# A nanobody against an Actinomycetes nucleotidyltransferase family protein

The nanobody covers a mixed surface on its target, a nucleotidyltransferase family protein from Actinomycetes. Strands, helices and loops meet there, placing acidic side chains beside hydrophobic ones.

Target sequence: MRPSVLLRARRDEVLAALARIGAKDPWVFGSVARGEDDPGSDLDLLVTFPPDADIVTLLTLEEELAKILTVPVDVVSSGSSGRVLDRARAEAVPL

Starting nanobody: QVQLVESGGGLVQPGRSLRLSCAASGYTFSEKSMAWYRQAPGKQRELVASISKIGLTEYADSVKGRFTISRDNGKNTVYLQMNSLKPEDTAVYYCNVKNRNYWGQGTQVTVSS

Backbone model:
Amino acid sequence: MRPSVLLRARRDEVLAALARIGAKDPWVFGSVARGEDDPGSDLDLLVTFPPDADIVTLLTLEEELAKILTVPVDVVSSGSSGRVLDRARAEAVPL
Amino acid sequence: QVQLVESGGGLVQPGRSLRLSCAASGYTFSEKSMAWYRQAPGKQRELVASISKIGLTEYADSVKGRFTISRDNGKNTVYLQMNSLKPEDTAVYYCNVKNRNYWGQGTQVTVSS
């Protein structure tokens, strides 16, 4: 089943998981945001983490979301700077 | 079939540098985020660095400012530049397709006088 369909079905659980760690402003980018996802696609999220989050926090969230959605989830911190983040923001849609 | 082949490990003195490479095949490299992990004897495998499909990077606190992860989508290769090496960096280093159970064979890095 496509990540876009699974996300629609489980949106509230995803938002609850983000809220538990203090993560904010979730956006979807990549193939799901472009309407081009297939069953093998990852879900790509852009998320604002609290200042105390580290790489372990990010990995733990990805694992939790993957269990909720039954697809791989790749989470990118909006606190990352640079021109690469600008491209993700250009296609991003609110979760 | 996914294959990941690490190279570039070796024995070096403290303060020196090494560059690890991971050649990837069997999947669409540009669509996946990649990571380096390491495992020292008697310890659990730990995340060292990750690089997203769009080139954004994250690092473990123990390596920030010393290690740099990068990727070349044209060569299906991910790199780990390791500067200012310390004995604590001694481990087998593994390349990984992030959030998937695809691992390389590992390359040994030993930092010793």

All structures and binding effects here come from computer modelling, with none measured experimentally. Residues are numbered sequentially along each chain, without an antibody numbering scheme. Each design is made from, and compared with, the best sequence so far, called the parent sequence.

## CDR2 and CDR3 across the target's strands and helices

The first design combines I54D and E58N in CDR2. Binder Ile54 rests on target Phe29 and Val84, while binder Glu58 lies against the target's helical Ile55 and Leu58. Predicted binding is greatly reduced, and no reliable pose emerges. A carboxylate among hydrophobic groups is probably costly, although the two effects cannot be separated.

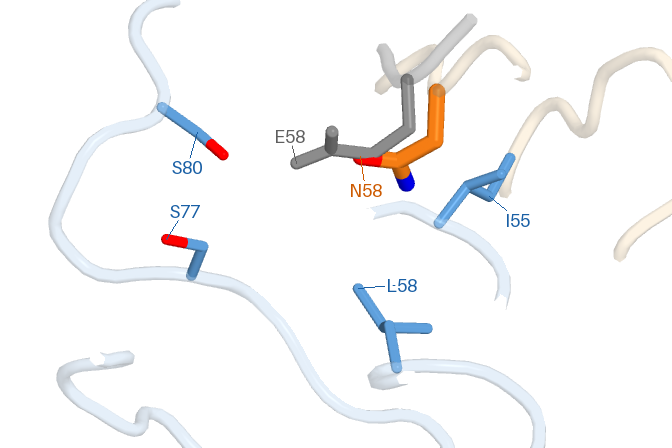
E58N is shown near target Ile55 and Leu58, with the old side chain gray, the new one orange and target residues blue. The close-ups each come from a single predicted structure, whose polar contacts are dashed; the discussion ignores those that don't recur across predictions.

Next come I54K, L56Y and R100Y. Binder Ile54 and Leu56 cover target Phe29, Val76, Ser80, Val84 and Leu85, and Arg100 in CDR3 pairs with target Asp42 and touches Pro72. This design is predicted to bind far worse, with no dependable placement. Buried charge, added bulk or a lost salt bridge could each contribute.

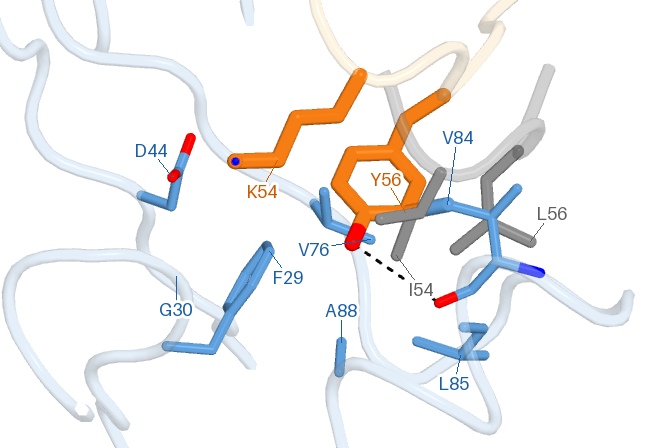
L56Y and I54K appear with target Phe29, Val76, Val84 and Leu85.

The third design carries S52Y, Y59M and N99H. Binder Ser52 only grazes target Asp74 and Val76, as binder Tyr59 does target Ile55. Asn99 in CDR3 hydrogen-bonds to target Glu62 and the Val73 backbone. Predicted binding is improved, and this becomes the parent sequence.

The new Tyr52 lies across target Asp74, Val75 and Val76, hydrogen-bonding to Glu62 and the Val75 backbone. Binder His99 keeps the asparagine's bonds and adds one to target Asp74, while binder Met59 remains peripheral. Tyrosine plausibly fills space that serine leaves empty, but the gain belongs to the three replacements together.

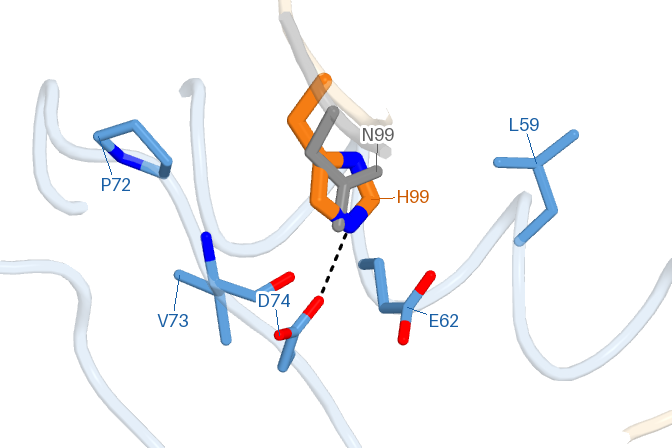
N99H is drawn with target Glu62, Val73 and Asp74.

Y52N, E58Y and H99R then alter that tyrosine, the glutamate against target Ile55 and Leu58, and the histidine bonded to target Glu62, Val73 and Asp74. The combination is computed to be unfavorable. Binder Tyr58 keeps the helix contacts and Arg99 forms a salt bridge with target Glu62, but binder Asn52 scarcely reaches target Val76. Losing strand contacts at positions 52 and 99 may outweigh the gains.

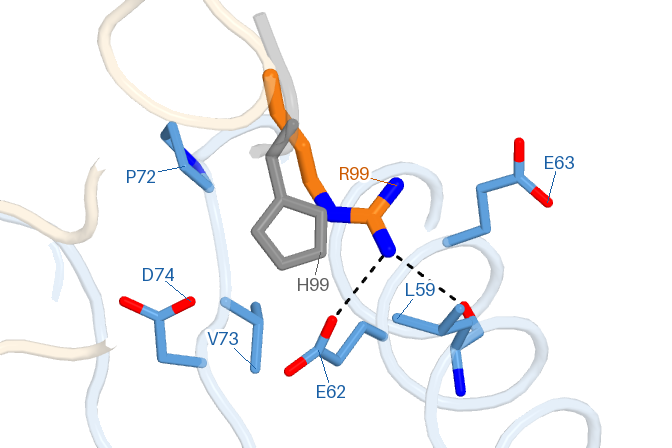
H99R is shown among target Leu59, Glu62, Glu63 and Asp74.

S50Y, Y52D and K98R change a serine at the edge of target Ile55, the tyrosine on the strand, and a CDR3 lysine paired with target Glu62. Predicted binding falls sharply, leaving the pose uncertain. One likely problem is that aspartate removes the ring and brings negative charge toward target Glu62 and Asp74.

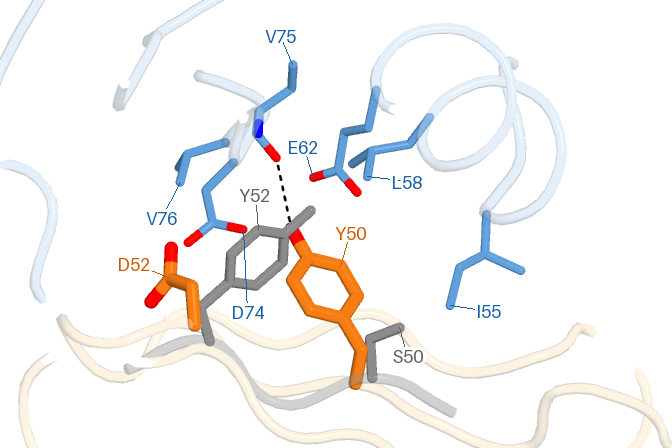
Y52D and S50Y appear with target Ile55, Glu62, Asp74 and Val76.

With K53F and E58D, the binder replaces a lysine bridging target Asp42 and Asp44 and shortens the acid against target Ile55 and Leu58. The result is predicted to bind much worse. Binder Phe53 contacts target Phe29 and Asp44, and binder Asp58 retains only target Ile55. A phenyl ring cannot compensate the target's acids, which may explain the loss.

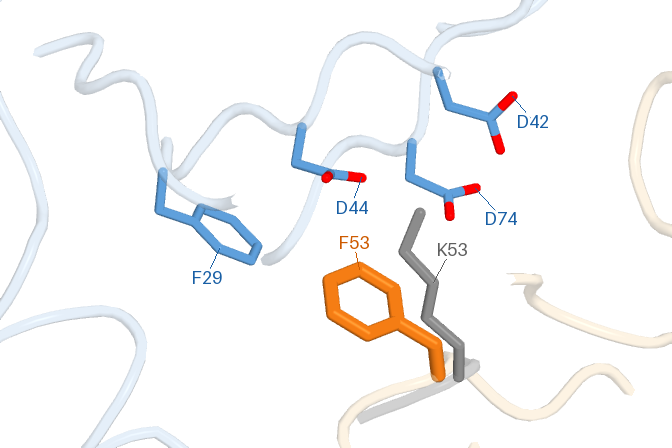
K53F is drawn beside target Phe29, Asp42 and Asp44.

## The hydrophobic patch and the adjoining strand

I54V removes one carbon from a binder side chain that now sits on target Phe29 and Val76. Predicted binding is reduced. Valine touches target Phe29 and Leu85 but gives up Val76, and binder Lys53 loses its bridge to target Asp42. The smaller residue seems to fill the site less well.

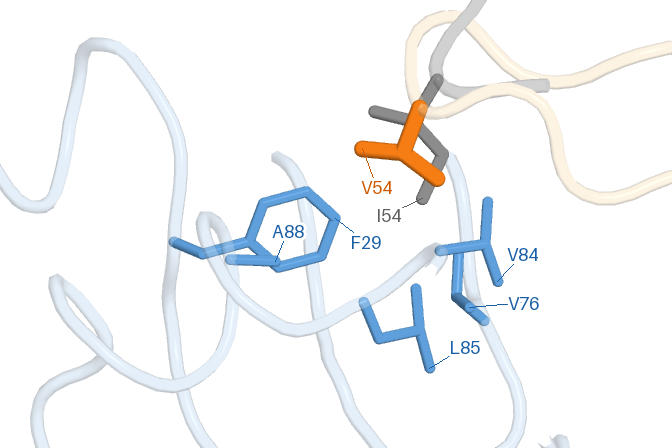
I54V is shown with target Phe29, Val76 and Leu85.

Another design joins S50Y, Y52W and L56I. In the parent sequence, Ser50 skims target Ile55, Tyr52 covers the strand, and Leu56 meets target Val76, Ser80 and Val84. These replacements are computed to be unfavorable. Binder Tyr50 gains packing on target Ile55 and Leu59, and Trp52 preserves the tyrosine's hydrogen bonds. However, CDR3 loses a hydrogen bond to target Glu62 and a salt bridge to Asp42, so the extra bulk may disturb the fit elsewhere.

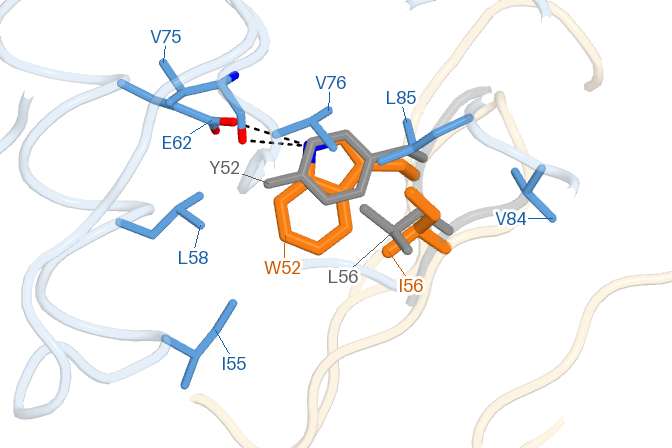
Y52W and L56I appear with target Leu58, Glu62, Val76 and Val84.

L56F alone enlarges the leucine on target Val76, Ser80 and Val84. Predicted binding is essentially unchanged, and the parent sequence stays. The ring exchanges target Ser80 for Leu85 while polar contacts shift elsewhere, suggesting that this position has room for a ring but gains little from it.

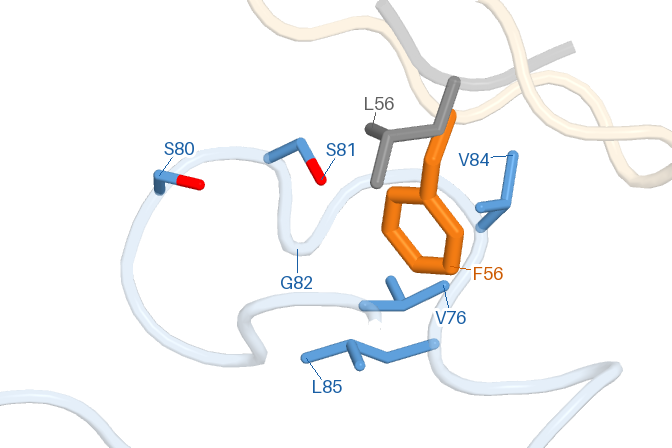
L56F is drawn near target Val76, Ser80, Val84 and Leu85.

I54F puts the same ring in place of the isoleucine on target Phe29 and Val76. This design is predicted to bind worse. Phenylalanine keeps target Phe29 but meets Asp44 instead of Val76, so shape appears to matter as well as hydrophobicity.

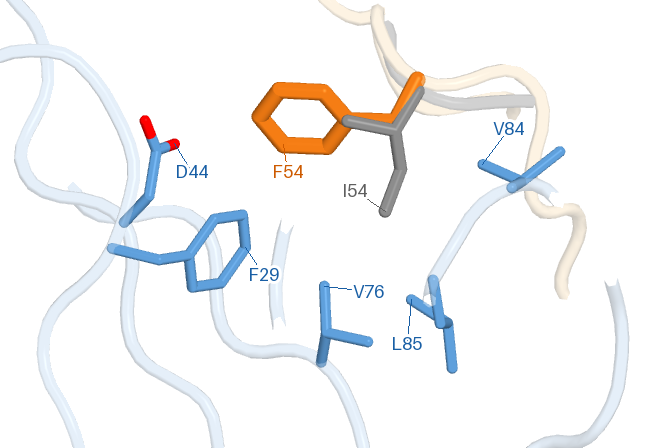
I54F is shown with target Phe29, Asp44 and Val76.

Y52K exchanges the tyrosine spanning target Asp74 to Val76 for a flexible cation. Predicted binding is reduced. Lysine forms salt bridges with target Glu62 and Asp74, but covers less of the strand, and the binder's framework Leu47 loses target Ile55 and Leu59. Charge pairing apparently cannot make up for the lost packing.

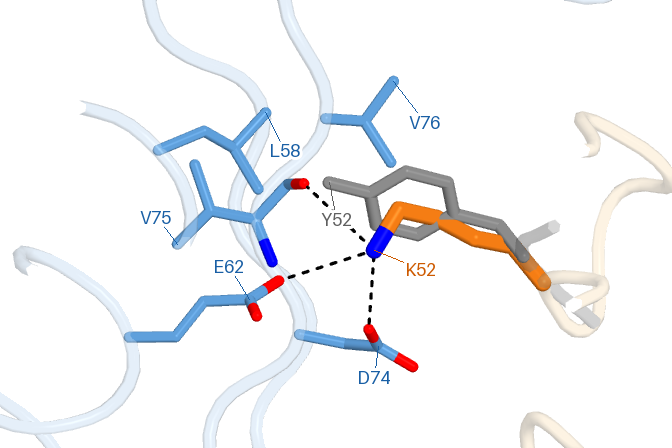
Y52K appears with target Glu62, Asp74, Val75 and Val76.

In CDR1, S33T adds a methyl group to a serine that hydrogen-bonds to target Asp74. The replacement is computed to be unfavorable. That bond survives, and elsewhere one salt bridge is lost and a backbone hydrogen bond gained, so the contacts offer no clear explanation.

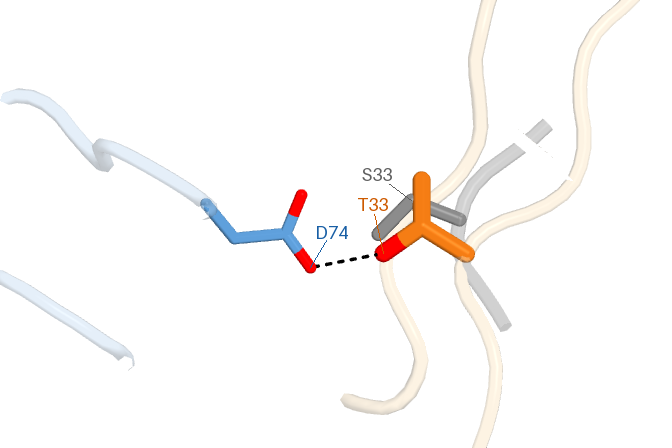
S33T is drawn beside target Asp74.

I54E places an acid where binder isoleucine meets target Phe29 and Val76. Predicted binding drops steeply, and the complex cannot be modelled with confidence. This single replacement supports the inference that the hydrophobic site tolerates charge poorly.

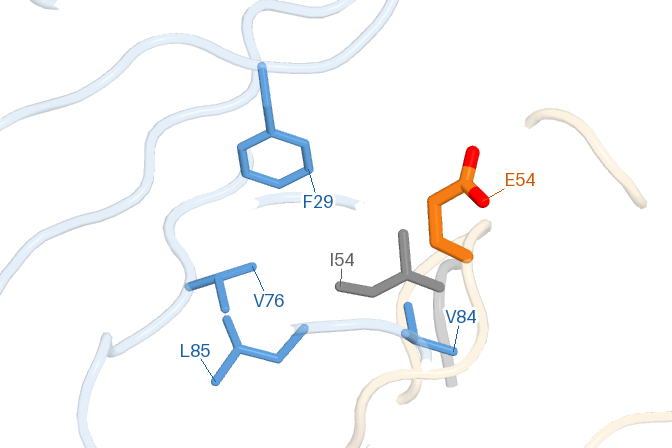
I54E is shown among target Phe29, Val76, Val84 and Leu85.

## The target's acidic residues and the Ser80 loop

Y52V, K53T and G55K change three consecutive binder residues: the tyrosine on the strand, the lysine paired with target Asp42 and Asp44, and a glycine just reaching target Val84. The design is predicted to bind far worse and has no trustworthy pose. Lost packing, lost salt bridges and altered loop geometry are all possible causes.

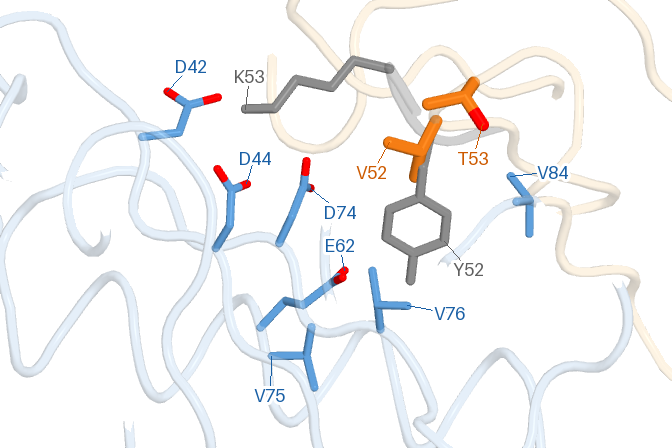
Y52V and K53T are laid onto the parent's pose near target Asp42, Asp44, Glu62 and Asp74.

K53R changes the cation facing target Asp42 and Asp44. Predicted binding is improved, and arginine enters the parent sequence. It bridges only to target Asp44, while binder His99 gains packing on target Val73 and loses its hydrogen bond to Glu62. The flat guanidinium group may pair with the carboxylate more effectively, though the contacts alone do not explain the gain.

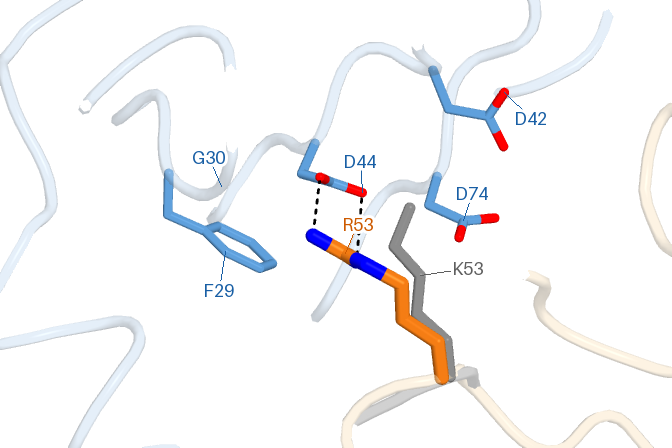
K53R appears with target Phe29, Asp42 and Asp44.

L56S and E58D shorten the binder's leucine on target Val76, Ser80 and Val84 and its glutamate on target Ile55 and Leu58. The pair is computed to be favorable, and both are carried forward. Binder Ser56 hydrogen-bonds to target Ser80, and binder Asp58 touches target Ile55. A small polar group may suit this loop, although neither replacement is tested alone. Since E58D also accompanies K53F, that earlier loss more likely stems from the phenylalanine.

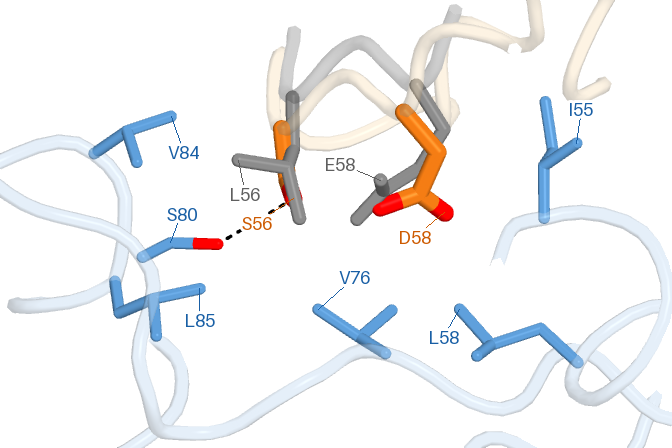
L56S and E58D are drawn with target Ile55, Leu58, Ser80 and Val84.

K98S replaces the CDR3 lysine that forms a salt bridge with target Glu62. Predicted binding is greatly reduced, with no convincing pose. Serine has neither the reach nor the charge of lysine, suggesting that this pairing helps anchor the nanobody.

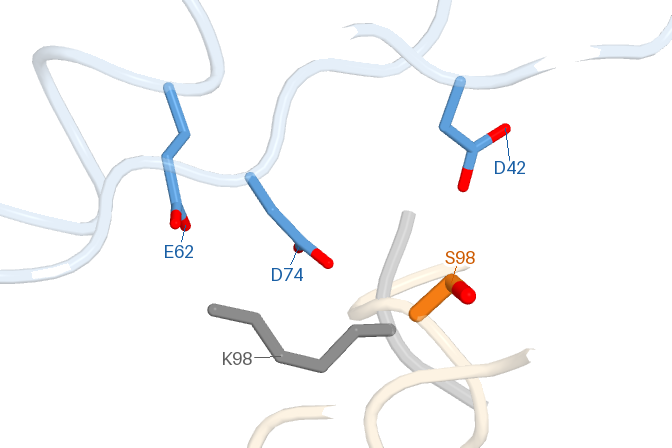
K98S is laid onto the parent's pose near target Asp42, Glu62 and Asp74.

Y52E, I54V and G55H alter the binder's tyrosine on the strand, its isoleucine on target Phe29 and Val76, and its glycine near target Val84. The combination is computed to be strongly unfavorable, and its placement is unresolved. Glutamate may repel target Glu62 and Asp74, adding to the cost already seen for valine.

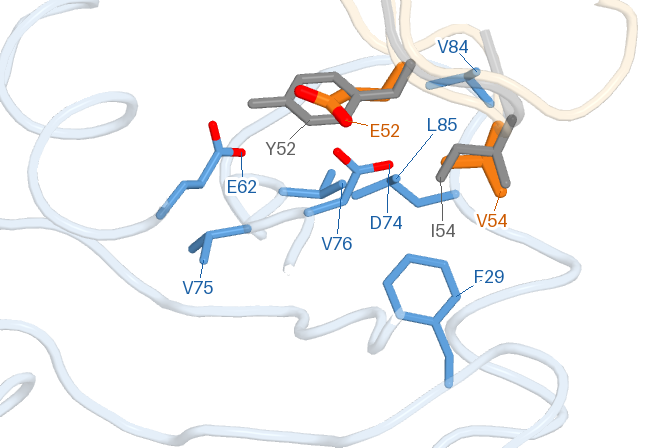
Y52E and I54V are laid onto the parent's pose with target Phe29, Glu62, Asp74 and Val76.

## The whole interface

The best design overall carries S52Y, K53R, L56S, E58D, Y59M and N99H. It is predicted to bind far better than the starting nanobody, with a confidently modelled interface.

Final sequence: QVQLVESGGGLVQPGRSLRLSCAASGYTFSEKSMAWYRQAPGKQRELVASIYRIGSTDMADSVKGRFTISRDNGKNTVYLQMNSLKPEDTAVYYCNVKHRNYWGQGTQVTVSS

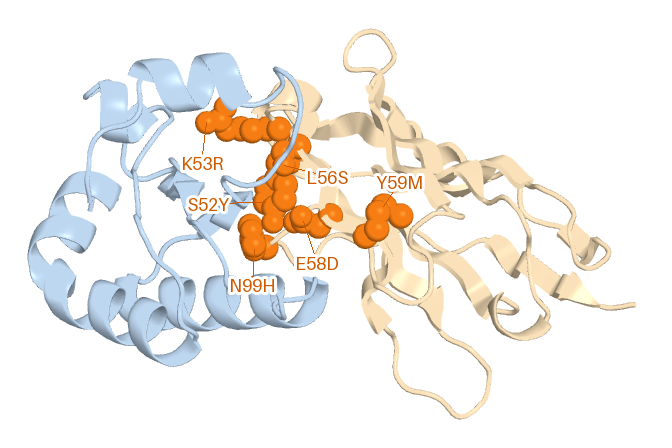
The final complex shows the target in pale blue and the binder in pale orange, with side chains that differ from the start as orange spheres.

The predictions favor a binder that covers the target's Val73 to Val76 strand and meets the nearby acids with positive charge. On the binder, Tyr52 and His99 supply packing and backbone hydrogen bonds, with Ser33 bonding to target Asp74. Binder Arg53, Lys98 and Arg100 pair with target Asp44, Glu62 and Asp42, respectively. Isoleucine is the preferred residue among those tried at binder position 54, and framework Leu47 covers the target helix. Binder Ser56 and Asp58 are favored as a pair.

The predictions argue against charge or a change of size at binder position 54, threonine at 33, and loss of the cation at 98 or, less certainly, 53. They also favor keeping tyrosine at 52, even over a lysine that adds salt bridges.